The target is a YhcH/YjgK/YiaL family protein from Halodesulfovibrio: MIVDILENIDTYECLSPHFATAFEFMRRTDLATLPDGQYEIDGRTVFATVFRGQGKKATEAKMEAHNEYIDIQFVLQGTEKMGWKARSTMSSVAEEPEEYPDVFFYDEEPVSWSTVQSGAYAIFFPEDAHMPLISDGEIHKVIIKVAVA

The starting design is a 92-residue minibinder: RRRAVRRLRRRLRRLRRRYPTAPRFDRGPDPVDPDDLPDDLRELAEEALELGRDDGVSVSRAEFDGRPRVVFMFRNELSDDQPFIPFAFELV

The two are predicted to dock like this:
């Protein structure tokens, strides 16, 4: 996993051929004014979700992972805690909902936590089980999915 | 209101099975006028607008490859990094 600020993001461009496209979206000057919803940036290869909502308690959330997508979790407003555990150390998948392909839920708890503030992001690869959206307050964030392939 | 959201989502799921359109767009989302939609989508869009964001529902217009679409979004309570469930319908 990666946790960093937007000003440093070009350092990570070499990690995916599609990151340049994703990073361009993150730099939009109108990003903070975009309505909530889903935005296709490059078809199914790169797409984003703009979200405004109340954070969760860790007791209300589950660890999740994805096979086909890298997650960029960019916080625009608020302070979000994001739990992490190496996916290879997880026991077994607790749930794979039919309605949400490429989502694998686990009952195990995070082993480490990152505090991600306004202007910072986390990048979760398929090897990174994660528990985002933990906060006492409201979160305004952009979640970018980048295809592995 | 939760019952109404579930009925709307069920109707959209049924319609999507009949007319599958990927939830893709390259322009939008923009406000939707239900009067610009076919009758079956108009009714669904009016219901979505009445429910609104507070009930976890939105509807908008969009485009993909120059083709107009209507997009319904439902808040997803199961996944924290896929916060919306989209249904898209091509209008042509």
């Amino acid at each position: 996993m990666i946790v960093d600020i937007l000003e440093n993001i070009d350092t990570y461009e070499c990690l995916s051929p599609h990151f340049a496209t994703a990073f361009e979206f993150m730099r939009r000057t109108d990003l903070a004014t975009l309505p909530d919803g889903q935005y296709e940036i490059d078809g199914r290869t790169v797409f984003a979700t703009v979200f405004r909502g109340q954070g969760k308690k860790a007791t209300e959330a589950k660890m999740e992972a994805h096979n086909e997508y890298i997650d960029i979790q960019f916080v625009l407003q608020g302070t979000e805690k994001m739990g992490w555990k190496a996916r290879s150390t997880m026991s077994s998948v607790a749930e794979e909902p039919e309605e949400y392909p490429d989502v694998f839920f686990y009952d195990e708890e995070p082993v480490s936590w990152s505090t991600v503030q306004s202007g910072a992001y986390a990048i979760f690869f398929p090897e990174d089980a994660h528990m985002p959206l933990i906060s006492d307050g409201e979160i305004h964030k952009v979640i970018i999915k980048v295809a592995v392939a | 209101r939760r019952r109404a959201v579930r009925r709307l989502r069920r109707r959209l799921r049924r319609l999507r099975r009949r007319y599958p359109t990927a939830p893709r767009f390259d322009r939008g989302p923009d406000p939707v006028d239900p009067d610009d939609l076919p009758d079956d989508l108009r009714e669904l869009a009016e219901e979505a607008l009445e429910l609104g964001r507070d009930d976890g529902v939105s509807v908008s217009r969009a485009e993909f490859d120059g083709r107009p679409r209507v997009v319904f979004m439902f808040r997803n309570e199961l996944s924290d990094d896929q916060p919306f469930i989209p249904f898209a319908f091509e209008l042509v």

The site has a polar pocket, lined by target E64, H66, D71, H130 and K145, beside a more hydrophobic patch of sheet formed by T49, F51 and I143. The binder reaches in with the loop between its second and third strands, placing D81 in the pocket and P83 and F84 on the patch. Binder N76, L78 and I85 rest against target Y100, which sits in a loop, while binder R24, F25, P29, R53 and M73 meet the target stretch from D36 to E40. All structures and binding effects here are computed predictions, not measurements.

The first design, D80->G in the binder's pocket loop, is predicted to bind far better than the start. The aspartate forms a salt bridge with target K56 and touches P132 and L133, but it also sits near the negative charge of target E64. Glycine keeps only the backbone hydrogen bond to E64, while binder R75 and L78 gain hydrogen bonds to target Q54 and K56. Less repulsion and a more adaptable backbone plausibly outweigh the lost contacts. This design becomes the incumbent, the one that new substitutions are made on and compared with.

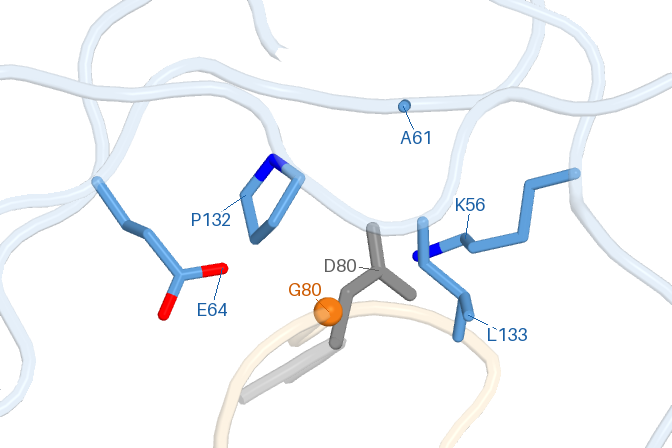
Binder D80->G near target K56, E64, P132 and L133, with the old side chain gray, the new one orange and target residues blue. Throughout, dashed lines are the polar contacts of just the one model drawn; some don't hold up in repeat predictions, and the text doesn't count them.

Next door, D81->Y is expected to hurt badly. The binder's aspartate hydrogen-bonds to target H66 and H130 and pairs with K145, although it lies close to the acidic E64 and D71. With tyrosine there is no reliable placement of the binder, possibly because the ring is too large for the pocket.

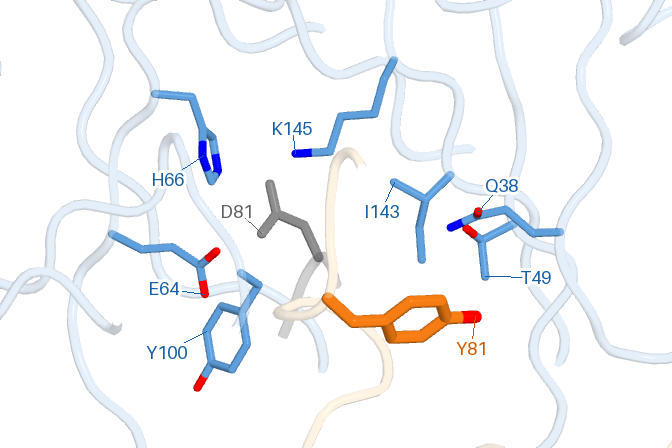
Binder D81->Y, laid onto the earlier design's pose, among target E64, H66, I143 and K145.

Together, R9->H, F25->H and R53->H underperform by a wide margin in silico. Binder position 9, in the first helix, loses its salt bridge to target E99. Loop position 53 loses those to target D36 and E138, keeping a hydrogen bond to the backbone of R52. Binder H25 adds a hydrogen bond to the backbone of target Q38. The lost charge pairs are a reasonable suspect, but no single substitution can be blamed.

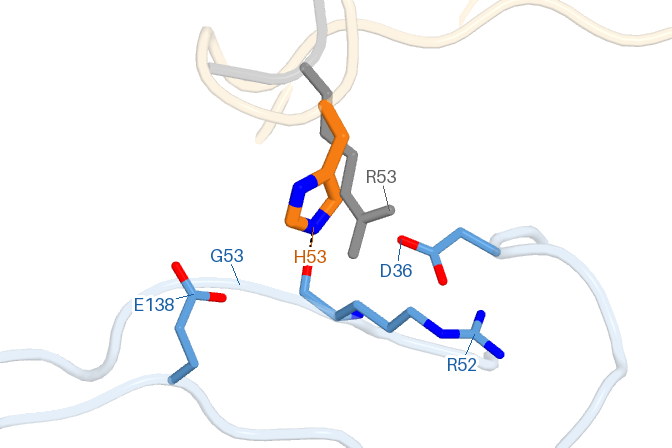
Binder R53->H beside target D36, R52, G53 and E138.

A design with N76->S, S79->G and P83->I is much less likely to bind, by the model. In the incumbent's pocket loop, N76 hydrogen-bonds to target Y100, S79 hydrogen-bonds to target E64, and P83 lies on the hydrophobic patch. The variant has no dependable docked structure. Removing a proline while adding a glycine may loosen the loop, though the effects cannot be separated.

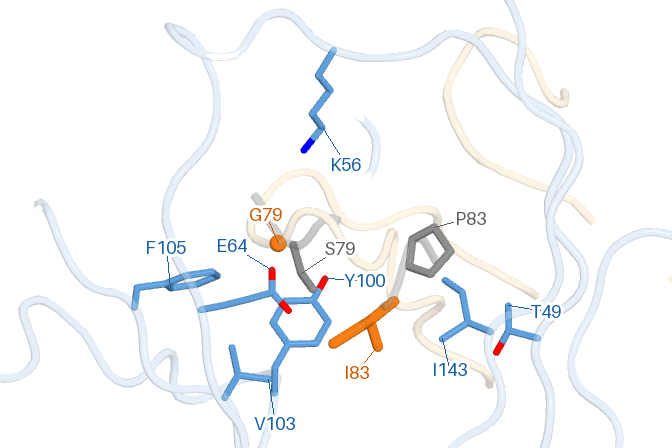
Binder P83->I and S79->G with target T49, E64, F105 and I143.

On the binder's third strand, I85->R is predicted to bind far worse. Isoleucine sits against the ring of target Y100, and the arginine variant cannot be placed with confidence. Target E99 is nearby as a possible charge partner, but a compact hydrophobic side chain seems to suit this spot better.

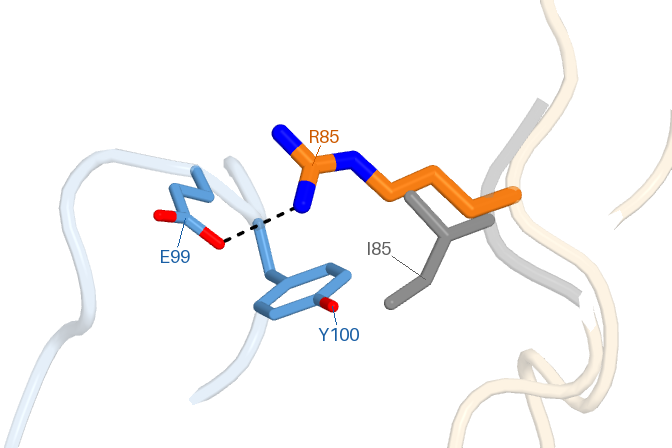
Binder I85->R next to target E99 and Y100.

L78->F, in the pocket loop, underperforms in silico. The binder's backbone hydrogen bond to target K56 survives, but the leucine's packing against target F105 is lost. Two aromatic residues need the right geometry to stack, and the rigid ring may be unable to find it here.

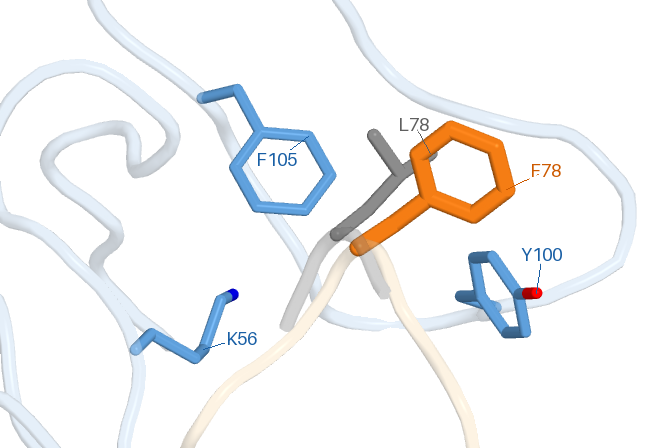
Binder L78->F with target K56, Y100 and F105.

The charge reversal R53->E is expected to hurt a great deal. The binder's arginine bridges target D36 and E138 and contacts R52, whereas glutamate holds no lasting contact and is presumably repelled by those acids. Binder R75 also loses its hold on target F51 and Q54.

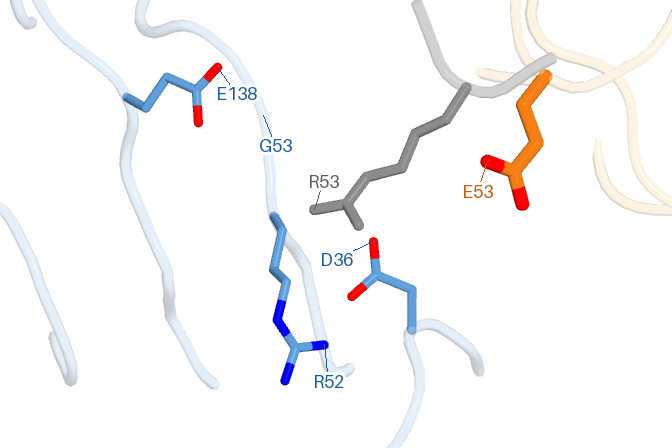
Binder R53->E near target D36, R52 and E138.

With R53->W, the design is predicted to bind far worse. Tryptophan offers a broad surface but cannot replace the salt bridges to target D36 and E138. No trustworthy pose emerges, so it is unclear how much comes from lost charge and how much from added bulk.

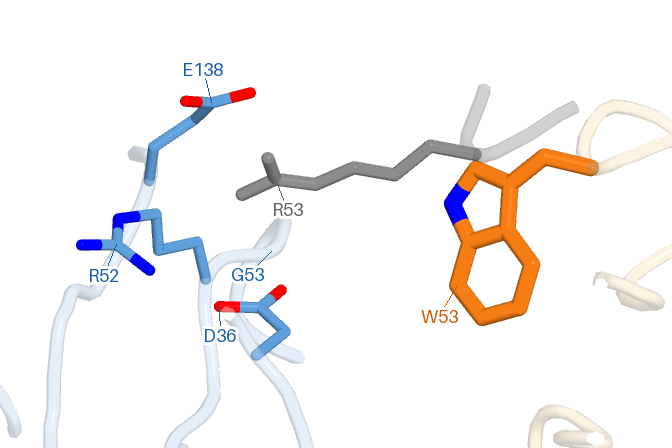
Binder R53->W alongside target D36, R52 and E138.

N76->V makes binding much less likely, by the model. The binder's asparagine both touches target Y100 and hydrogen-bonds to it, and the valine variant finds no convincing position on the target. Valine's side chain cannot make that bond, and its branching may also disfavor the loop's shape.

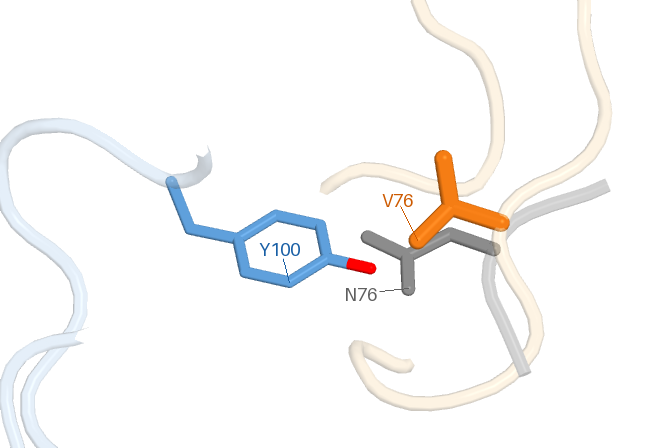
Binder N76->V beside target Y100.

Back in the pocket, D81->R underperforms severely in silico. A positive charge might look attractive near target E64 and D71, but it gives up the aspartate's pairing with target K145 and would have to share space with that lysine. As with tyrosine, the binder's placement is uncertain, which suggests little room for a large side chain.

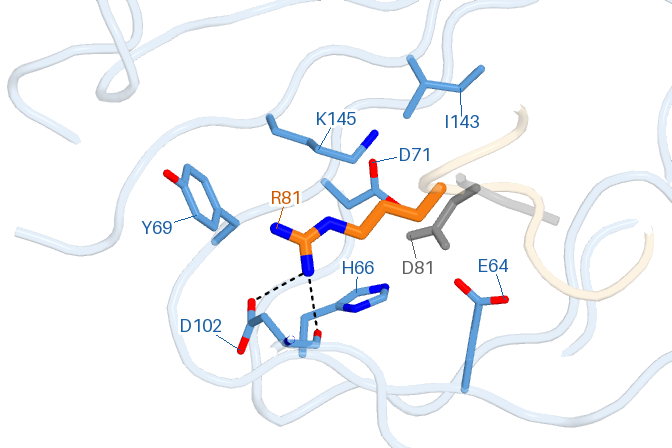
Binder D81->R among target E64, H66, D71 and K145.

Removing a side chain with R53->G is expected to hurt. The contacts with target D36, R52 and E138 disappear, and binder R75 comes off target F51. The penalty is smaller than for glutamate or tryptophan, perhaps because glycine introduces neither a repelling charge nor a bulky ring.

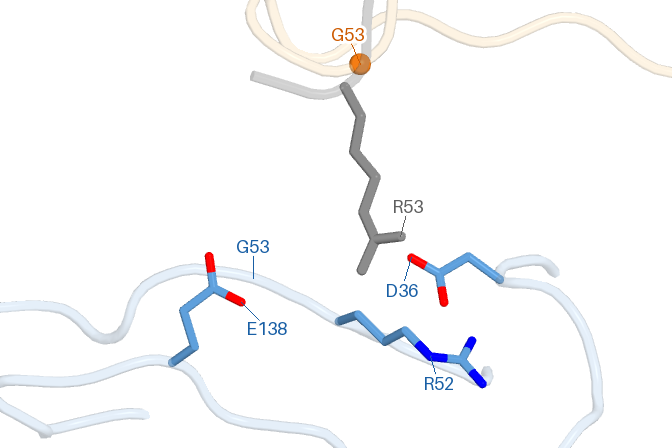
Binder R53->G with target D36, R52, G53 and E138.

The combination of R9->K, R24->P and N76->R is predicted to bind far worse. In the incumbent, R9 and R24 form salt bridges with target E99 and E40, respectively, and N76 bonds to target Y100. The variant gives no reliable structure to inspect. Proline cannot keep a salt bridge and position 76 is already sensitive to valine, so several causes are plausible.

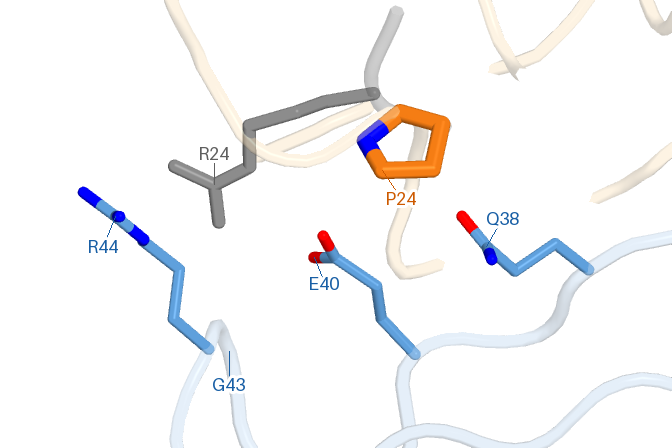
Binder R24->P near target Q38, E40, G43 and R44.

Changing the pocket loop with L78->Q, D81->S and Q82->H outperforms the incumbent in silico. Binder Q78 keeps the leucine's contacts with target K56 and F105 and adds hydrogen bonds to E95 and Y100. Binder S81 gives up target H66 and K145, but hydrogen-bonds to E64, D71, Q73 and H130. Binder H82 rests on target Y100 as the glutamine did.

A small hydroxyl can turn the pocket's acids from unfavorable neighbors into partners, and glutamine can pack while offering a polar tip. Either could contribute, and none of the substitutions is tested alone. All three join G80 in the new incumbent.

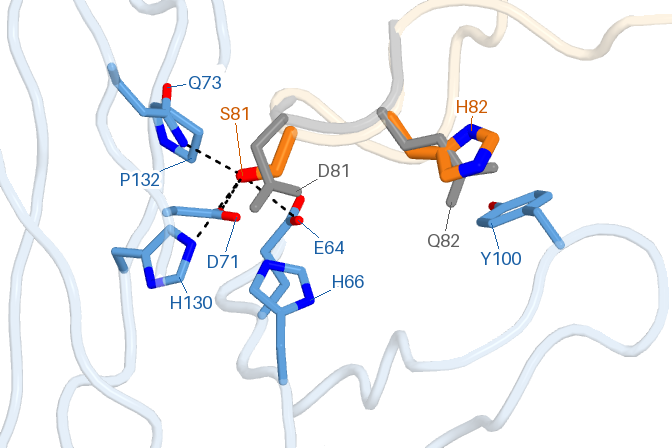
Binder D81->S and Q82->H among target E64, D71, Q73, Y100 and H130.

I85->D leaves the design less likely to bind, by the model. Isoleucine now touches both target E99 and Y100, and aspartate keeps only Y100. The salt bridges from binder R9 and R13 to target E99 also go. Repulsion from E99 may contribute, but since arginine fares poorly too, the simpler inference is a preference for a hydrophobic residue.

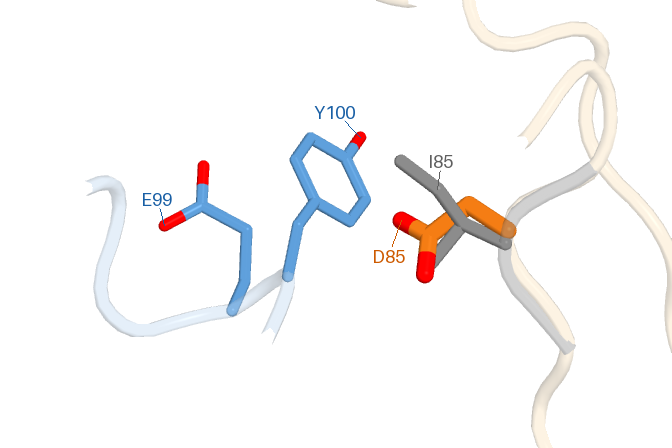
Binder I85->D next to target E99 and Y100.

As a set, H82->N, P83->T and F84->W are expected to hurt substantially. Binder N82 trades target Y100 for V103 and a hydrogen bond to K145, while binder W84 touches the same target D36, T49 and F51 as the phenylalanine. Binder T83 keeps target F51 but loses T49 and I143. Poorer coverage of the hydrophobic patch could explain the result, though the proline's role is not isolated.

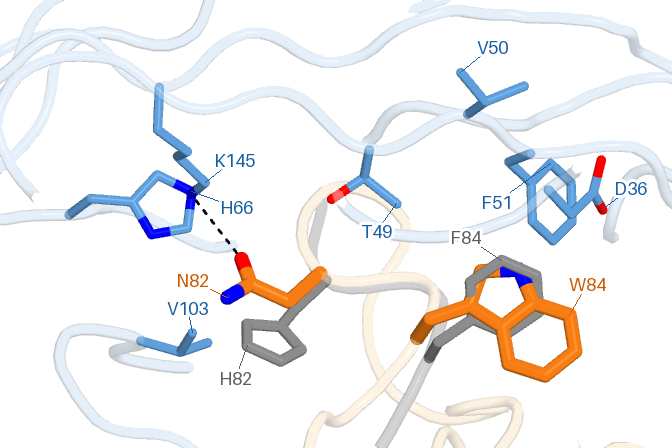
Binder F84->W and H82->N with target D36, T49, F51, V103 and K145.

The design carrying P29->K, R53->Q and Q78->S is predicted to bind far worse. Binder K29 loses the proline's packing on target P35 and Y39, and binder S78 lacks the glutamine's hydrogen bonds to target E95 and Y100. Binder Q53 makes no persistent contact, although the arginine only grazes target D36 and R52 in this incumbent. The salt bridge from binder R24 to target E40 is lost as well, so the damage is spread across the interface.

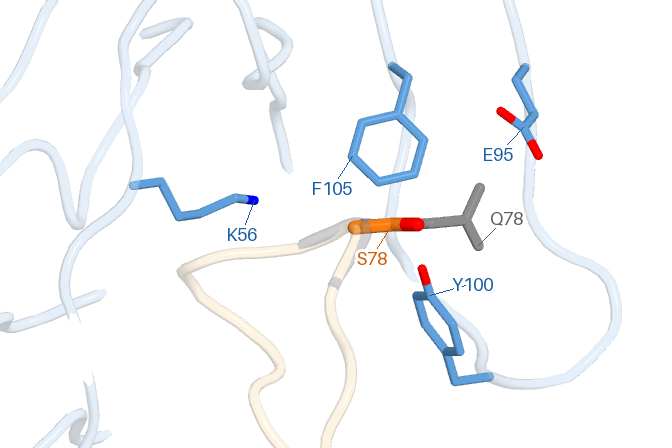
Binder Q78->S near target K56, E95, Y100 and F105.

On the binder's second strand, M73->R is expected to help. Methionine lies against target G37 and Q38, and arginine keeps only G37, so the contacts do not explain the gain. A positive charge may suit the generally acidic surface, including nearby target D36, but no new salt bridge appears. R73 is carried forward into the incumbent.

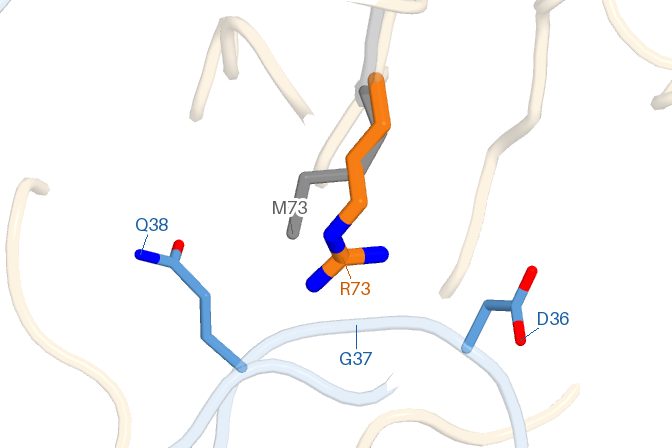
Binder M73->R beside target D36, G37 and Q38.

On that background, R53->Y underperforms heavily in silico. The arginine here has no salt bridge and sits near the like charge of target R52, while tyrosine hydrogen-bonds to target D36 and the backbone of R52. Locally that looks favorable, but binder R75 loses its packing on target F51 and binder S81 loses its backbone bond to target E64. The cost may therefore lie in how the rest of the binder is seated.

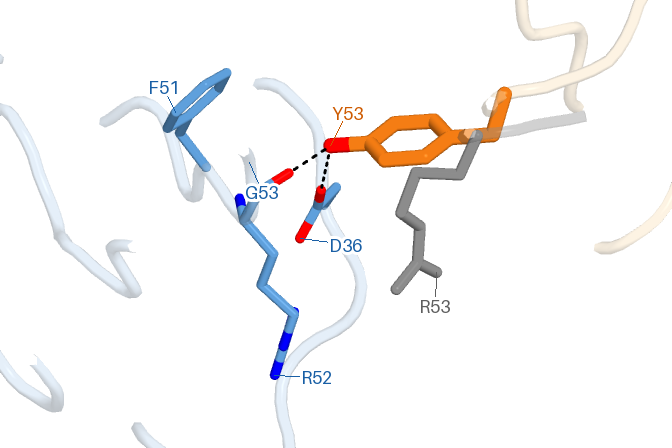
Binder R53->Y with target D36, F51, R52 and G53.

The best design overall carries M73->R, L78->Q, D80->G, D81->S and Q82->H, and is predicted to bind far better than the start, with a confidently modelled interface: RRRAVRRLRRRLRRLRRRYPTAPRFDRGPDPVDPDDLPDDLRELAEEALELGRDDGVSVSRAEFDGRPRVVFRFRNEQSGSHPFIPFAFELV

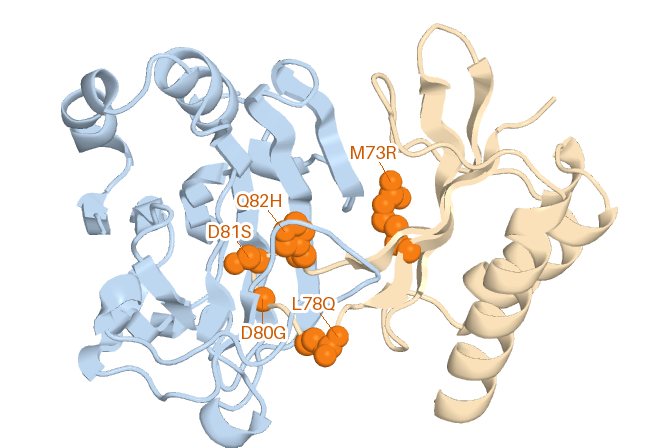
The whole final complex, with the target pale blue, the binder pale orange and the side chains that differ from the start as orange spheres.

For this target, the predictions favor an interface carried by binder positions 76 to 85, with small, uncharged residues at the pocket. Glycine at 80, next to target E64, is the clearest single gain. Serine at 81 bonds to the pocket's polar lining and glutamine at 78 reaches target E95 and Y100, though both are supported only as a set with H82. Around them, the favored designs keep asparagine at 76 and isoleucine at 85 against target Y100. They also keep S79 on target E64 and P83 and F84 on the patch around target F51, where the evidence comes from combined substitutions.

Outside that segment, the predictions favor arginine at binder positions 73 and 53, the latter over every replacement tried even though its contacts vary between designs. Binder R9, R13 and R24 supply salt bridges to target E99 and E40. The things to avoid in the binder are an aspartate at 80, large side chains at 81, phenylalanine at 78, loss of the amide at 76 and a charge of either sign at 85.